# Minibinder replacements on a DUF2591 domain-containing protein

The surface this binder covers is a patch of strands and loops on a DUF2591 domain-containing protein from Pseudomonadota. The binder, a 94-residue minibinder, meets it with strands, a loop and a helix. All structures and effects described here are model predictions, and none has been checked by experiment.

Target sequence: MTRMIEVKVAELSGRALDWAVDAVVSGRPLEVRHHKSGNGEWAFFHEDIPYQQGPAPYSTDWAKGGPLIQKYRISVTGPGHSLGFWSAHMLGSEVMSSCQGLNALQAACRRLVYERLGDTVSVPAELVGGGV

Starting binder sequence: MRRRAAYILRVRTPDGRRYRVLVNEDNNIIAAVSDEGEPVPEEEAAEIVREAVEKGLLEGRHVLLTDEELEEIERAAEEDPEALKELLERIYRR

Predicted structure:
């Protein structure tokens, strides 16, 4: 049984961000459960069908996250001379919000999640507090 | 009349201080002001924003600015931080 918590998109990173991106691109959020063994390992499920690998690493692997930039027409701006962060926005969206990240994929993935799920997202608590 | 893309960021520190930061289309900070109306030097603002990005303590909007608006913002940043704060808030809300 996985507790869900509300998290601001600006706070999403790692597996929680990847989970949210997967929910957007697949349209079917993965459930997160502990393994029955009780060893602290996580398992991912969709409609009780196990997904051993979980969501793709969209926010850390260019092969997985990069195509989303083109598919969803996400605009990404790299750091200027004084900044250490990336920005992302979507010109085709009615929502003028932008998202920031420590790298291009993080910014882009956050903006995609924002577009489809809004400013806050309900995510499995186990993915946020270091449980994964 | 040409418009330039920019980002306006509403930024917090972990101890609750609040700032507004304007970032131009090349992702450079061009103005920053505290909610108390104190101007913030570019180098300090960059550190504040980076920490906010790491900790998720910001929200931003992509905006389109005219050259006249950019000149007004830059003048306010040098001369009238209360005007800068009001101007950035007005643009953020539109």
């Amino acid at each position: 049984m996985t507790r869900m918590i509300e998290v601001k998109v600006a706070e999403l990173s790692g597996r929680a961000l990847d989970w949210a991106v997967d929910a957007v691109v697949s349209g079917r959020p993965l459930e997160v459960r502990h393994h029955k063994s009780g060893n602290g390992e996580w398992a991912f499920f969709h409609e009780d069908i196990p997904y051993q690998q979980g969501p793709a690493p969209y926010s850390t692997d260019w092969a997985k996250g990069g195509p989303l930039i083109q598919k969803y027409r996400i605009s990404v701006t790299g750091p200027g001379h004084s900044l250490g962060f990336w920005s992302a926005h979507m010109l085709g969206s009615e929502v003028m919000s932008s998202c920031q990240g420590l790298n291009a994929l993080q910014a882009a993935c956050r903006r995609l999640v924002y577009e489809r799920l809004g400013d806050t997202v309900s995510v499995p608590a186990e993915l946020v507090g270091g449980g994964v | 009349m040409r418009r330039r893309a920019a980002y306006i960021l509403r930024v917090r520190t972990p101890d609750g201080r609040r700032y507004r930061v304007l970032v131009n289309e090349d992702n450079n900070i061009i103005a920053a002001v505290s909610d108390e109306g104190e101007p913030v030097p570019e180098e300090e603002a960059a550190e504040i924003v980076r920490e906010a990005v790491e900790k998720g303590l910001l929200e931003g909007r992509h905006v389109l600015l005219t050259d006249e608006e950019l000149e007004e913002i830059e003048r306010a940043a040098e001369e009238d931080p209360e005007a800068l704060k009001e101007l950035l808030e007005r643009i953020y809300r539109r």

At the outset, binder residues Gly60 to His62 pair with the target backbone at Ser98 and Met96, and binder Tyr7 lies over target Ser87, His89 and Ser98. The binder loop from Asn27 to Ile29 follows the target from Thr77 to Leu83, while the first helix covers target Phe85 and Gln100 to Leu102. Each variant is compared with the baseline, the best design up to that point.

## E59D

Binder Glu59, in the fourth strand, sits near the like-charged target Asp119. E59D is predicted to leave affinity about where it is, and the baseline stays.

Asp59 forms a salt bridge with target Lys8 but is still close to Asp119. The new attraction may be worth little while that repulsion persists.

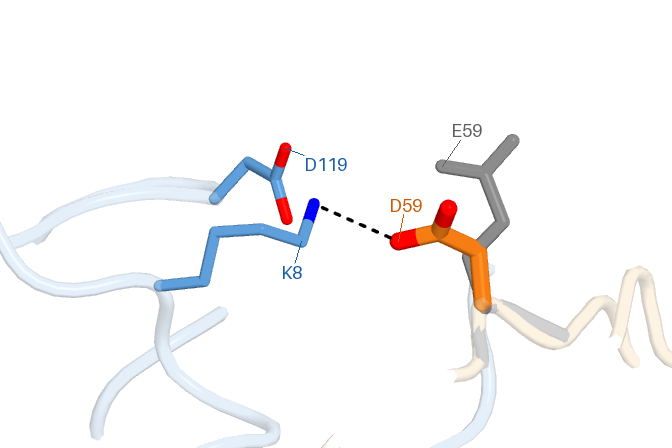
E59D beside target Lys8 and Asp119, with the old side chain in gray, the new one in orange and target residues in blue. Throughout, dashed lines are the polar contacts of just the one model drawn; only those that persist from model to model count as bonds in the text.

## E54A

Binder Glu54, on the first helix, rests against target Leu102. The E54A change seems to make little difference to predicted binding and is not kept.

Alanine still reaches Leu102. The contact probably needs only the nonpolar base of the side chain, with the carboxylate adding little.

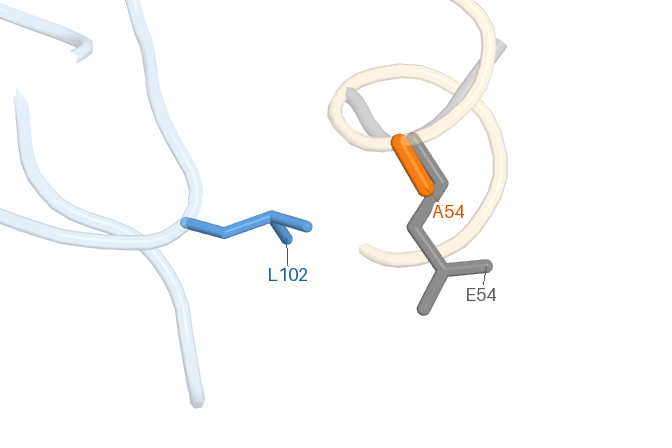
E54A next to target Leu102.

## G60Y

Binder Gly60 makes a backbone hydrogen bond with the backbone of target Ser98. If G60Y is introduced, the predicted result is a severe impairment of binding, so glycine stays.

The variant cannot be placed reliably on the target. A likely reason is that the closely paired backbones leave no room for an aromatic ring.

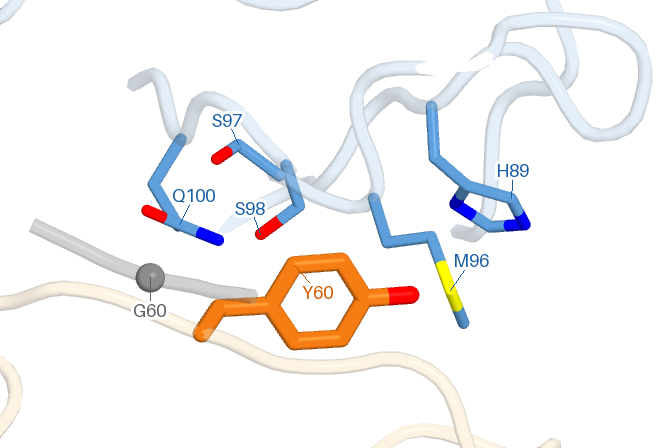
G60Y near target His89, Met96, Ser97, Ser98 and Gln100.

## G56V

Binder Gly56, in the loop after the first helix, only grazes target Ala10 and Glu11. G56V badly undermines the modelled interaction and is dropped.

No dependable binding geometry emerges, which such faint contacts do not explain. Glycine may allow a backbone turn that the branched valine resists.

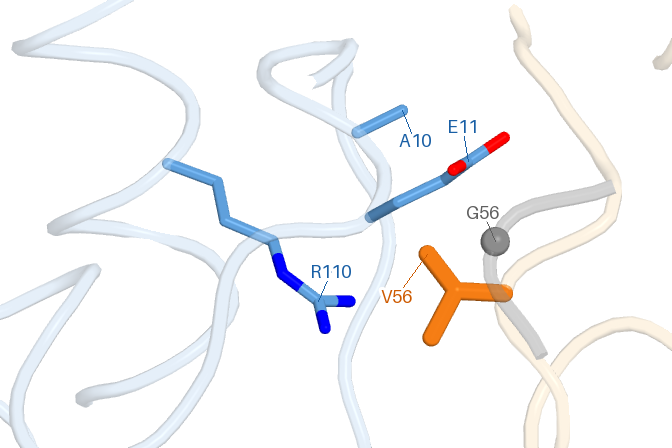
G56V near target Ala10, Glu11 and Arg110.

## E42T

Binder Glu42, on the first helix, hydrogen-bonds to target Ser82. With E42T, predicted binding comes out weaker than for the baseline, which is retained.

Thr42 makes no lasting contact with the target, although the backbone of binder Ile29 picks up a hydrogen bond to Ser82. Glutamate's reach and its carboxylate probably both matter, and threonine has neither.

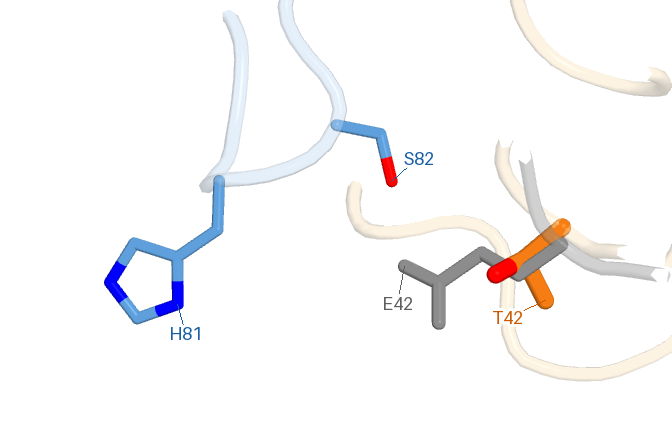
E42T beside target His81 and Ser82.

## H62I

Binder His62 lies against target His89, hydrogen-bonds to it, and pairs with the backbone of target Met96. Following H62I, the complex is predicted to be about equally stable, so the baseline is unchanged.

Isoleucine keeps the backbone pairing and touches His89, Leu91 and Met96 on the target. The added nonpolar contact appears to offset the lost hydrogen bond to His89.

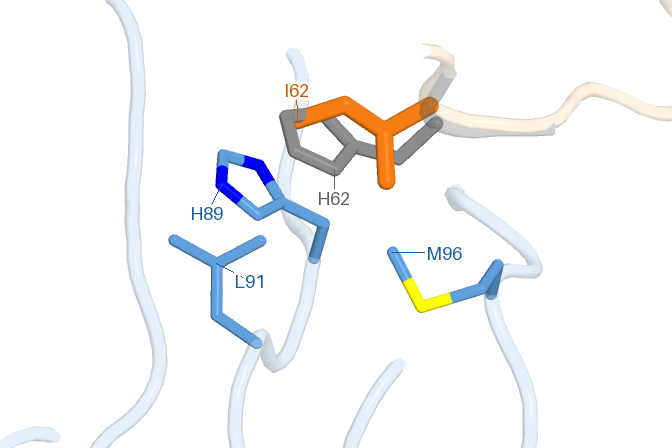
H62I among target His89, Leu91 and Met96.

## V53N

Binder Val53, on the first helix, nestles among target Phe85, Gln100, Gly101 and Leu102. V53N weakens predicted affinity and is not carried forward.

The variant's position on the target is uncertain. Asparagine is close to valine in size, so the likely cost is putting a polar amide between a phenyl ring and a leucine.

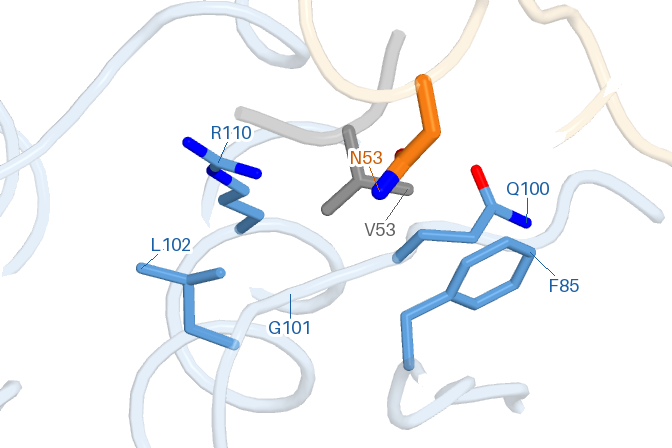
V53N with target Phe85, Gln100, Gly101 and Leu102.

## E42M

The baseline still has binder Glu42 hydrogen-bonded to target Ser82. The E42M change seems to hurt predicted binding greatly, and glutamate stays.

No trustworthy complex is obtained. Methionine has the length but is a poor hydrogen-bond partner. Together with the threonine result, this suggests that the position needs both reach and polarity.

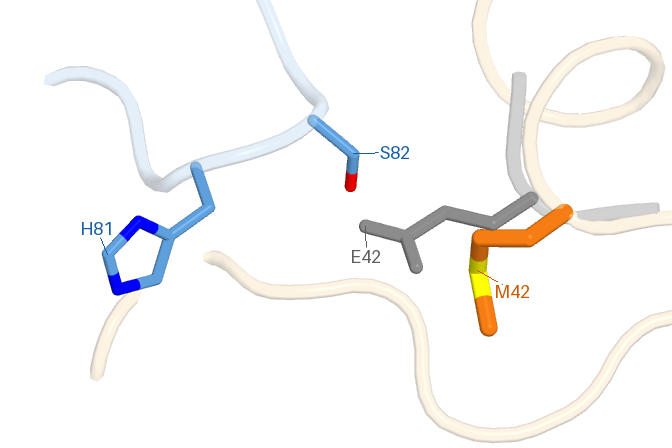
E42M beside target His81 and Ser82.

## N27H

Binder Asn27 lies along target Thr77, Gly78 and Pro79. It hydrogen-bonds to target Ser87 and to the backbones of Gly78 and Phe85, and its own backbone pairs with Gly80. If N27H is introduced, binding is predicted to improve, and this variant becomes the baseline.

His27 keeps the bonds to Gly78, Gly80 and Ser87 and extends its packing to Phe85, Trp86 and Ser87. The bond to the Phe85 backbone goes, and binder Asn28 no longer rests against target Gly80 and His81. The imidazole probably fills the site more fully than an amide while still forming hydrogen bonds.

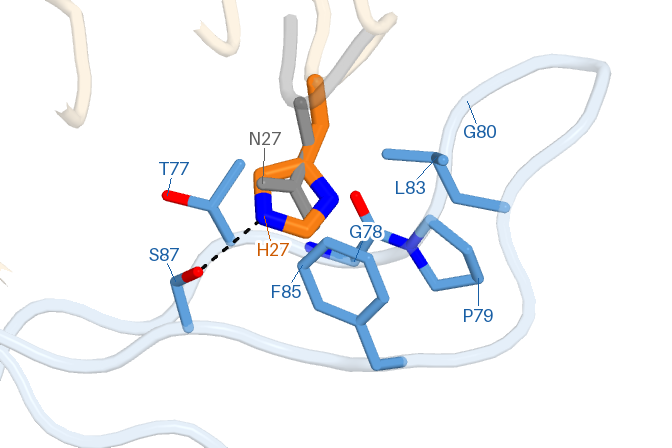
N27H with target Thr77, Gly78, Pro79, Gly80, Phe85 and Ser87.

## E25W

Binder Glu25, in the same loop, makes only marginal contact with target Thr77. Due to E25W, the predicted interaction is heavily undermined, and the N27H baseline stands.

The variant has no well-defined placement, and the old contact is too slight to explain that. The bulky indole may crowd the interface or distort the loop that presents His27.

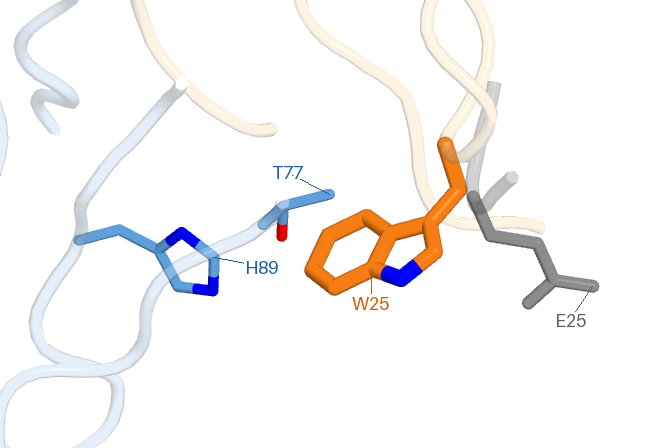
E25W near target Thr77 and His89.

## Y7S

Binder Tyr7, in the first strand, hydrogen-bonds to target Thr77 and His89, and in this baseline lies against both as well as Ser87 and Ser98. With Y7S, predicted binding comes out far weaker than for the baseline, so tyrosine stays.

The model finds no convincing arrangement of the two proteins. Serine has a hydroxyl, but presumably cannot deliver it to the same partners or fill the space left by the ring.

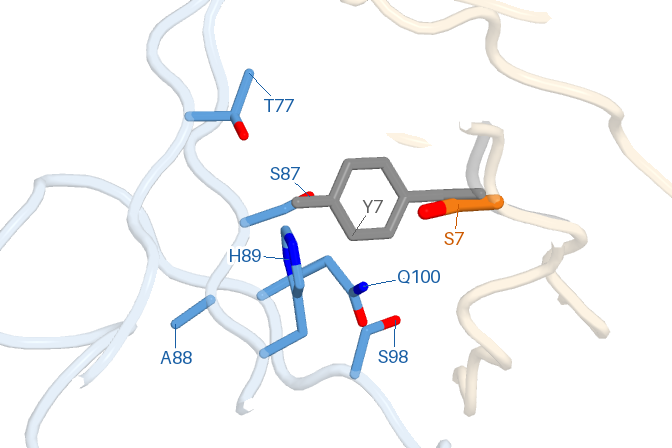
Y7S facing target Thr77, Ser87, His89 and Ser98.

## Y7W

Binder Tyr7 again starts out spanning target Thr77, Ser87, His89 and Ser98. Following Y7W, the modelled complex is much less stable, and the variant is set aside.

Trp7 touches Thr77 and Ser87, but loses the hydrogen bonds and the contact with His89 and Ser98. Binder Val23 gains contact with target Leu83. An aromatic ring alone seems insufficient, probably because the site suits tyrosine's shape and the placement of its hydroxyl.

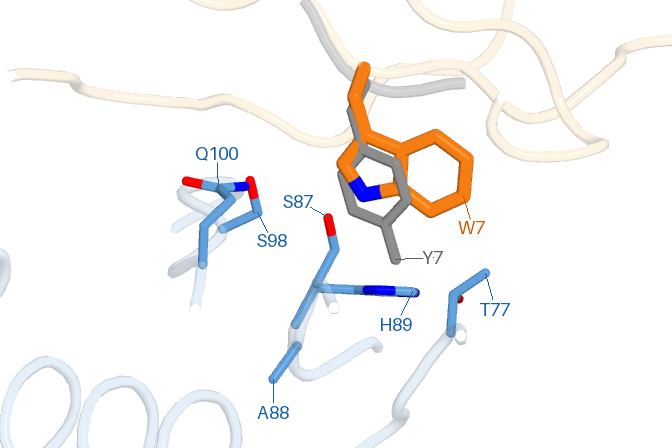
Y7W facing target Thr77, Ser87, His89 and Ser98.

## I29Y

Binder Ile29 makes a nonpolar contact with target Leu83. I29Y sharply weakens predicted affinity and is not adopted.

Tyr29 hardly reaches Leu83. Binder Tyr7 loses its packing against target Thr77, and binder His27 loses its packing against Gly78 and its backbone bond to Gly80. New contacts form from binder Leu9 to target Gln100, Glu42 to Ser82, and Arg12 to Glu11, the last a salt bridge. The larger ring appears to shift the binder at a cost these gains do not cover.

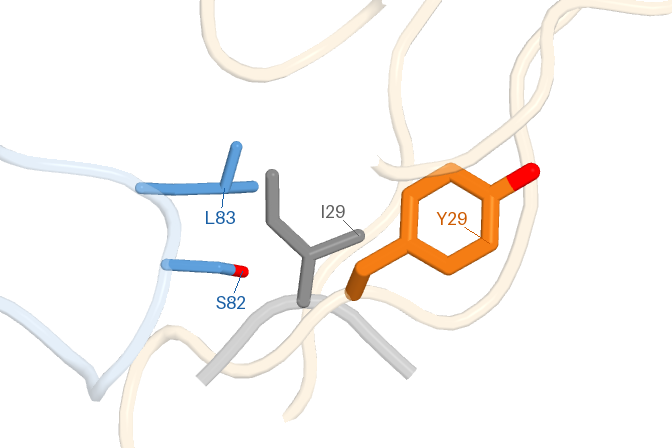
I29Y next to target Ser82 and Leu83.

## H62R

Binder His62 still contacts target His89 and pairs with the Met96 backbone. The H62R change seems to do serious harm to predicted binding, and it is discarded.

The binding mode is left unresolved. Since isoleucine is tolerated, losing histidine's hydrogen bond is unlikely to be the cause. A long, charged side chain probably sits poorly beside target Leu91 and Met96.

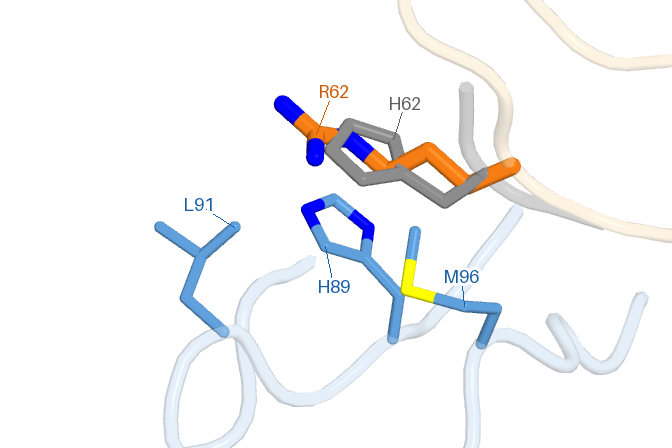
H62R among target His89, Leu91 and Met96.

## Y7K

Binder Tyr7 covers target Ser87 and Ser98 while hydrogen-bonding to Thr77 and His89. If Y7K is introduced, the prediction is a major impairment of binding, so tyrosine is again retained.

No reliable docking results. Lysine has reach, but is flexible and charged and lacks a flat face. The serine, tryptophan and lysine variants together suggest that ring and hydroxyl are needed in combination.

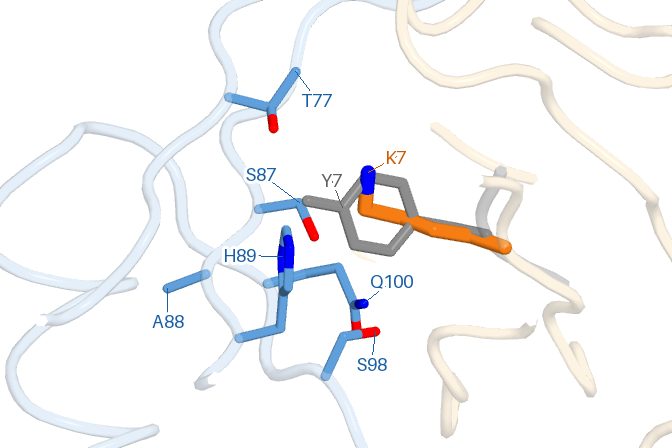
Y7K facing target Thr77, Ser87, His89 and Ser98.

## R50M

Binder Arg50, on the first helix, hydrogen-bonds to the target Gly84 backbone in the starting design, but in the current baseline only brushes Gly84 and Leu102. Due to R50M, the predicted interaction is reinforced, and N27H+R50M becomes the baseline.

Met50 settles against target Leu83, Gly84 and Phe85. A flexible nonpolar chain probably suits this hydrophobic stretch better than a charged one does.

The binder's loop also adjusts. Asp26 takes over from His27 in pairing with the target Gly80 backbone, and His27 loses its packing against Ser87. Binder Asn28 trades its hydrogen bond to the target His81 backbone for one to Ser82.

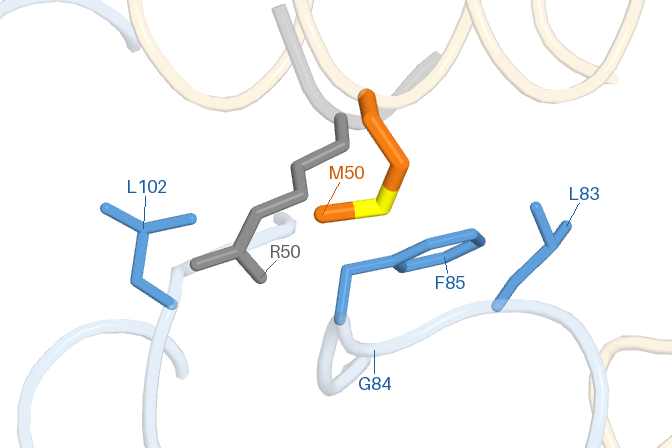
R50M with target Leu83, Gly84, Phe85 and Leu102.

## H62F

In the new baseline, binder His62 retains its packing and hydrogen bond with target His89 and its backbone pairing with Met96. With H62F, predicted binding comes out stronger, and N27H+R50M+H62F becomes the baseline.

Phe62 gives up the hydrogen bond to His89, keeps the backbone pairing, and lies against both His89 and Leu91. Binder Glu54 also regains contact with target Leu102. Judging by the isoleucine and arginine variants, which were made on earlier baselines, this site seems to prefer an uncharged side chain, ideally a flat, nonpolar ring.

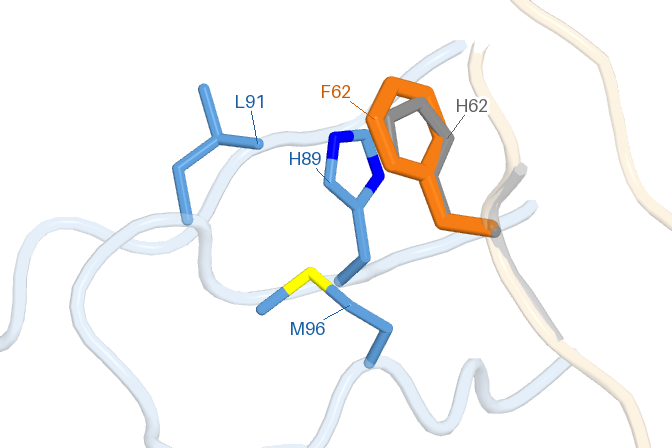
H62F among target His89, Leu91 and Met96.

## L9Y

Binder Leu9, in the first strand, sits against target Phe85. Following L9Y, the complex is predicted to be about as stable as before, so leucine stays.

Tyr9 keeps the Phe85 contact and adds a hydrogen bond to target Ser87. Binder Tyr7 and Val23 gain packing against target Thr77 and Leu83 respectively, and His27 bonds to the Phe85 backbone. However, binder Asp26 loses its bond to target Gly80, His27 its contact with Pro79, and Asn28 its bond to Ser82. The gains and losses appear to cancel.

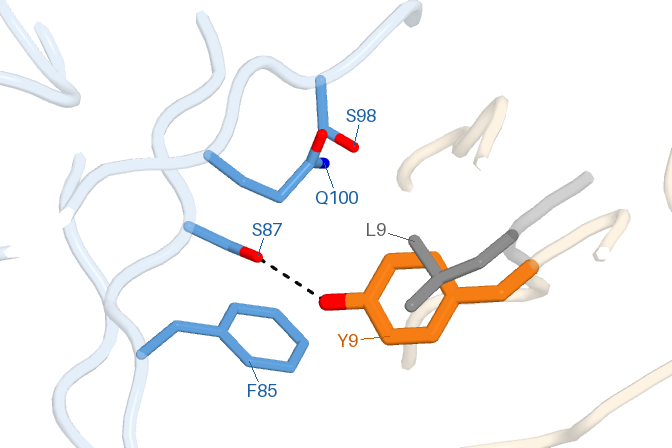
L9Y near target Phe85, Ser87, Ser98 and Gln100.

## N27H+R50M+H62F

The best design overall carries N27H+R50M+H62F. It is predicted to bind far better than the starting design, and its interface is modelled with confidence.

Final binder sequence: MRRRAAYILRVRTPDGRRYRVLVNEDHNIIAAVSDEGEPVPEEEAAEIVMEAVEKGLLEGRFVLLTDEELEEIERAAEEDPEALKELLERIYRR

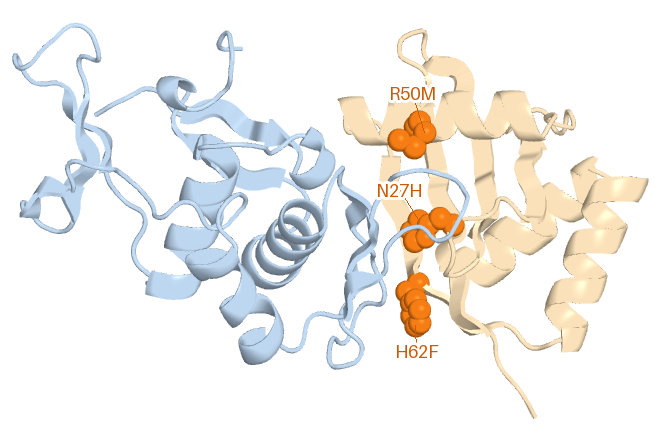
The whole final complex, with the target in pale blue, the binder in pale orange and the side chains changed by N27H+R50M+H62F as orange spheres.

## What this target wants from a binder

The predictions favor nonpolar cover over target Leu83 to Phe85. Binder Leu9, Ile29, Val49, Met50 and Val53 supply it, with methionine preferred to arginine at 50. They also favor tyrosine at binder position 7, bridging target Thr77 and His89, and histidine at 27, combining packing along target Thr77 to Pro79 with a hydrogen bond to Ser87.

At the target's Met96 to Ser98 edge, they favor backbone pairing, with glycine at binder position 60 and phenylalanine at 62 against target His89 and Leu91. Binder Gly56 and Glu42 are also worth keeping, although Glu42 is not among the final interface contacts. There is some latitude at binder positions 9, 54 and 59, where tyrosine, alanine and aspartate respectively change little.

The predictions argue against bulky aromatics at binder positions 25, 29 and 60, valine at 56, a polar amide at 53, arginine at 62, threonine or methionine at 42, and giving up Tyr7. On this surface, they favor side chains that extend packing while leaving the backbone pairing at target Met96 and Ser98 intact.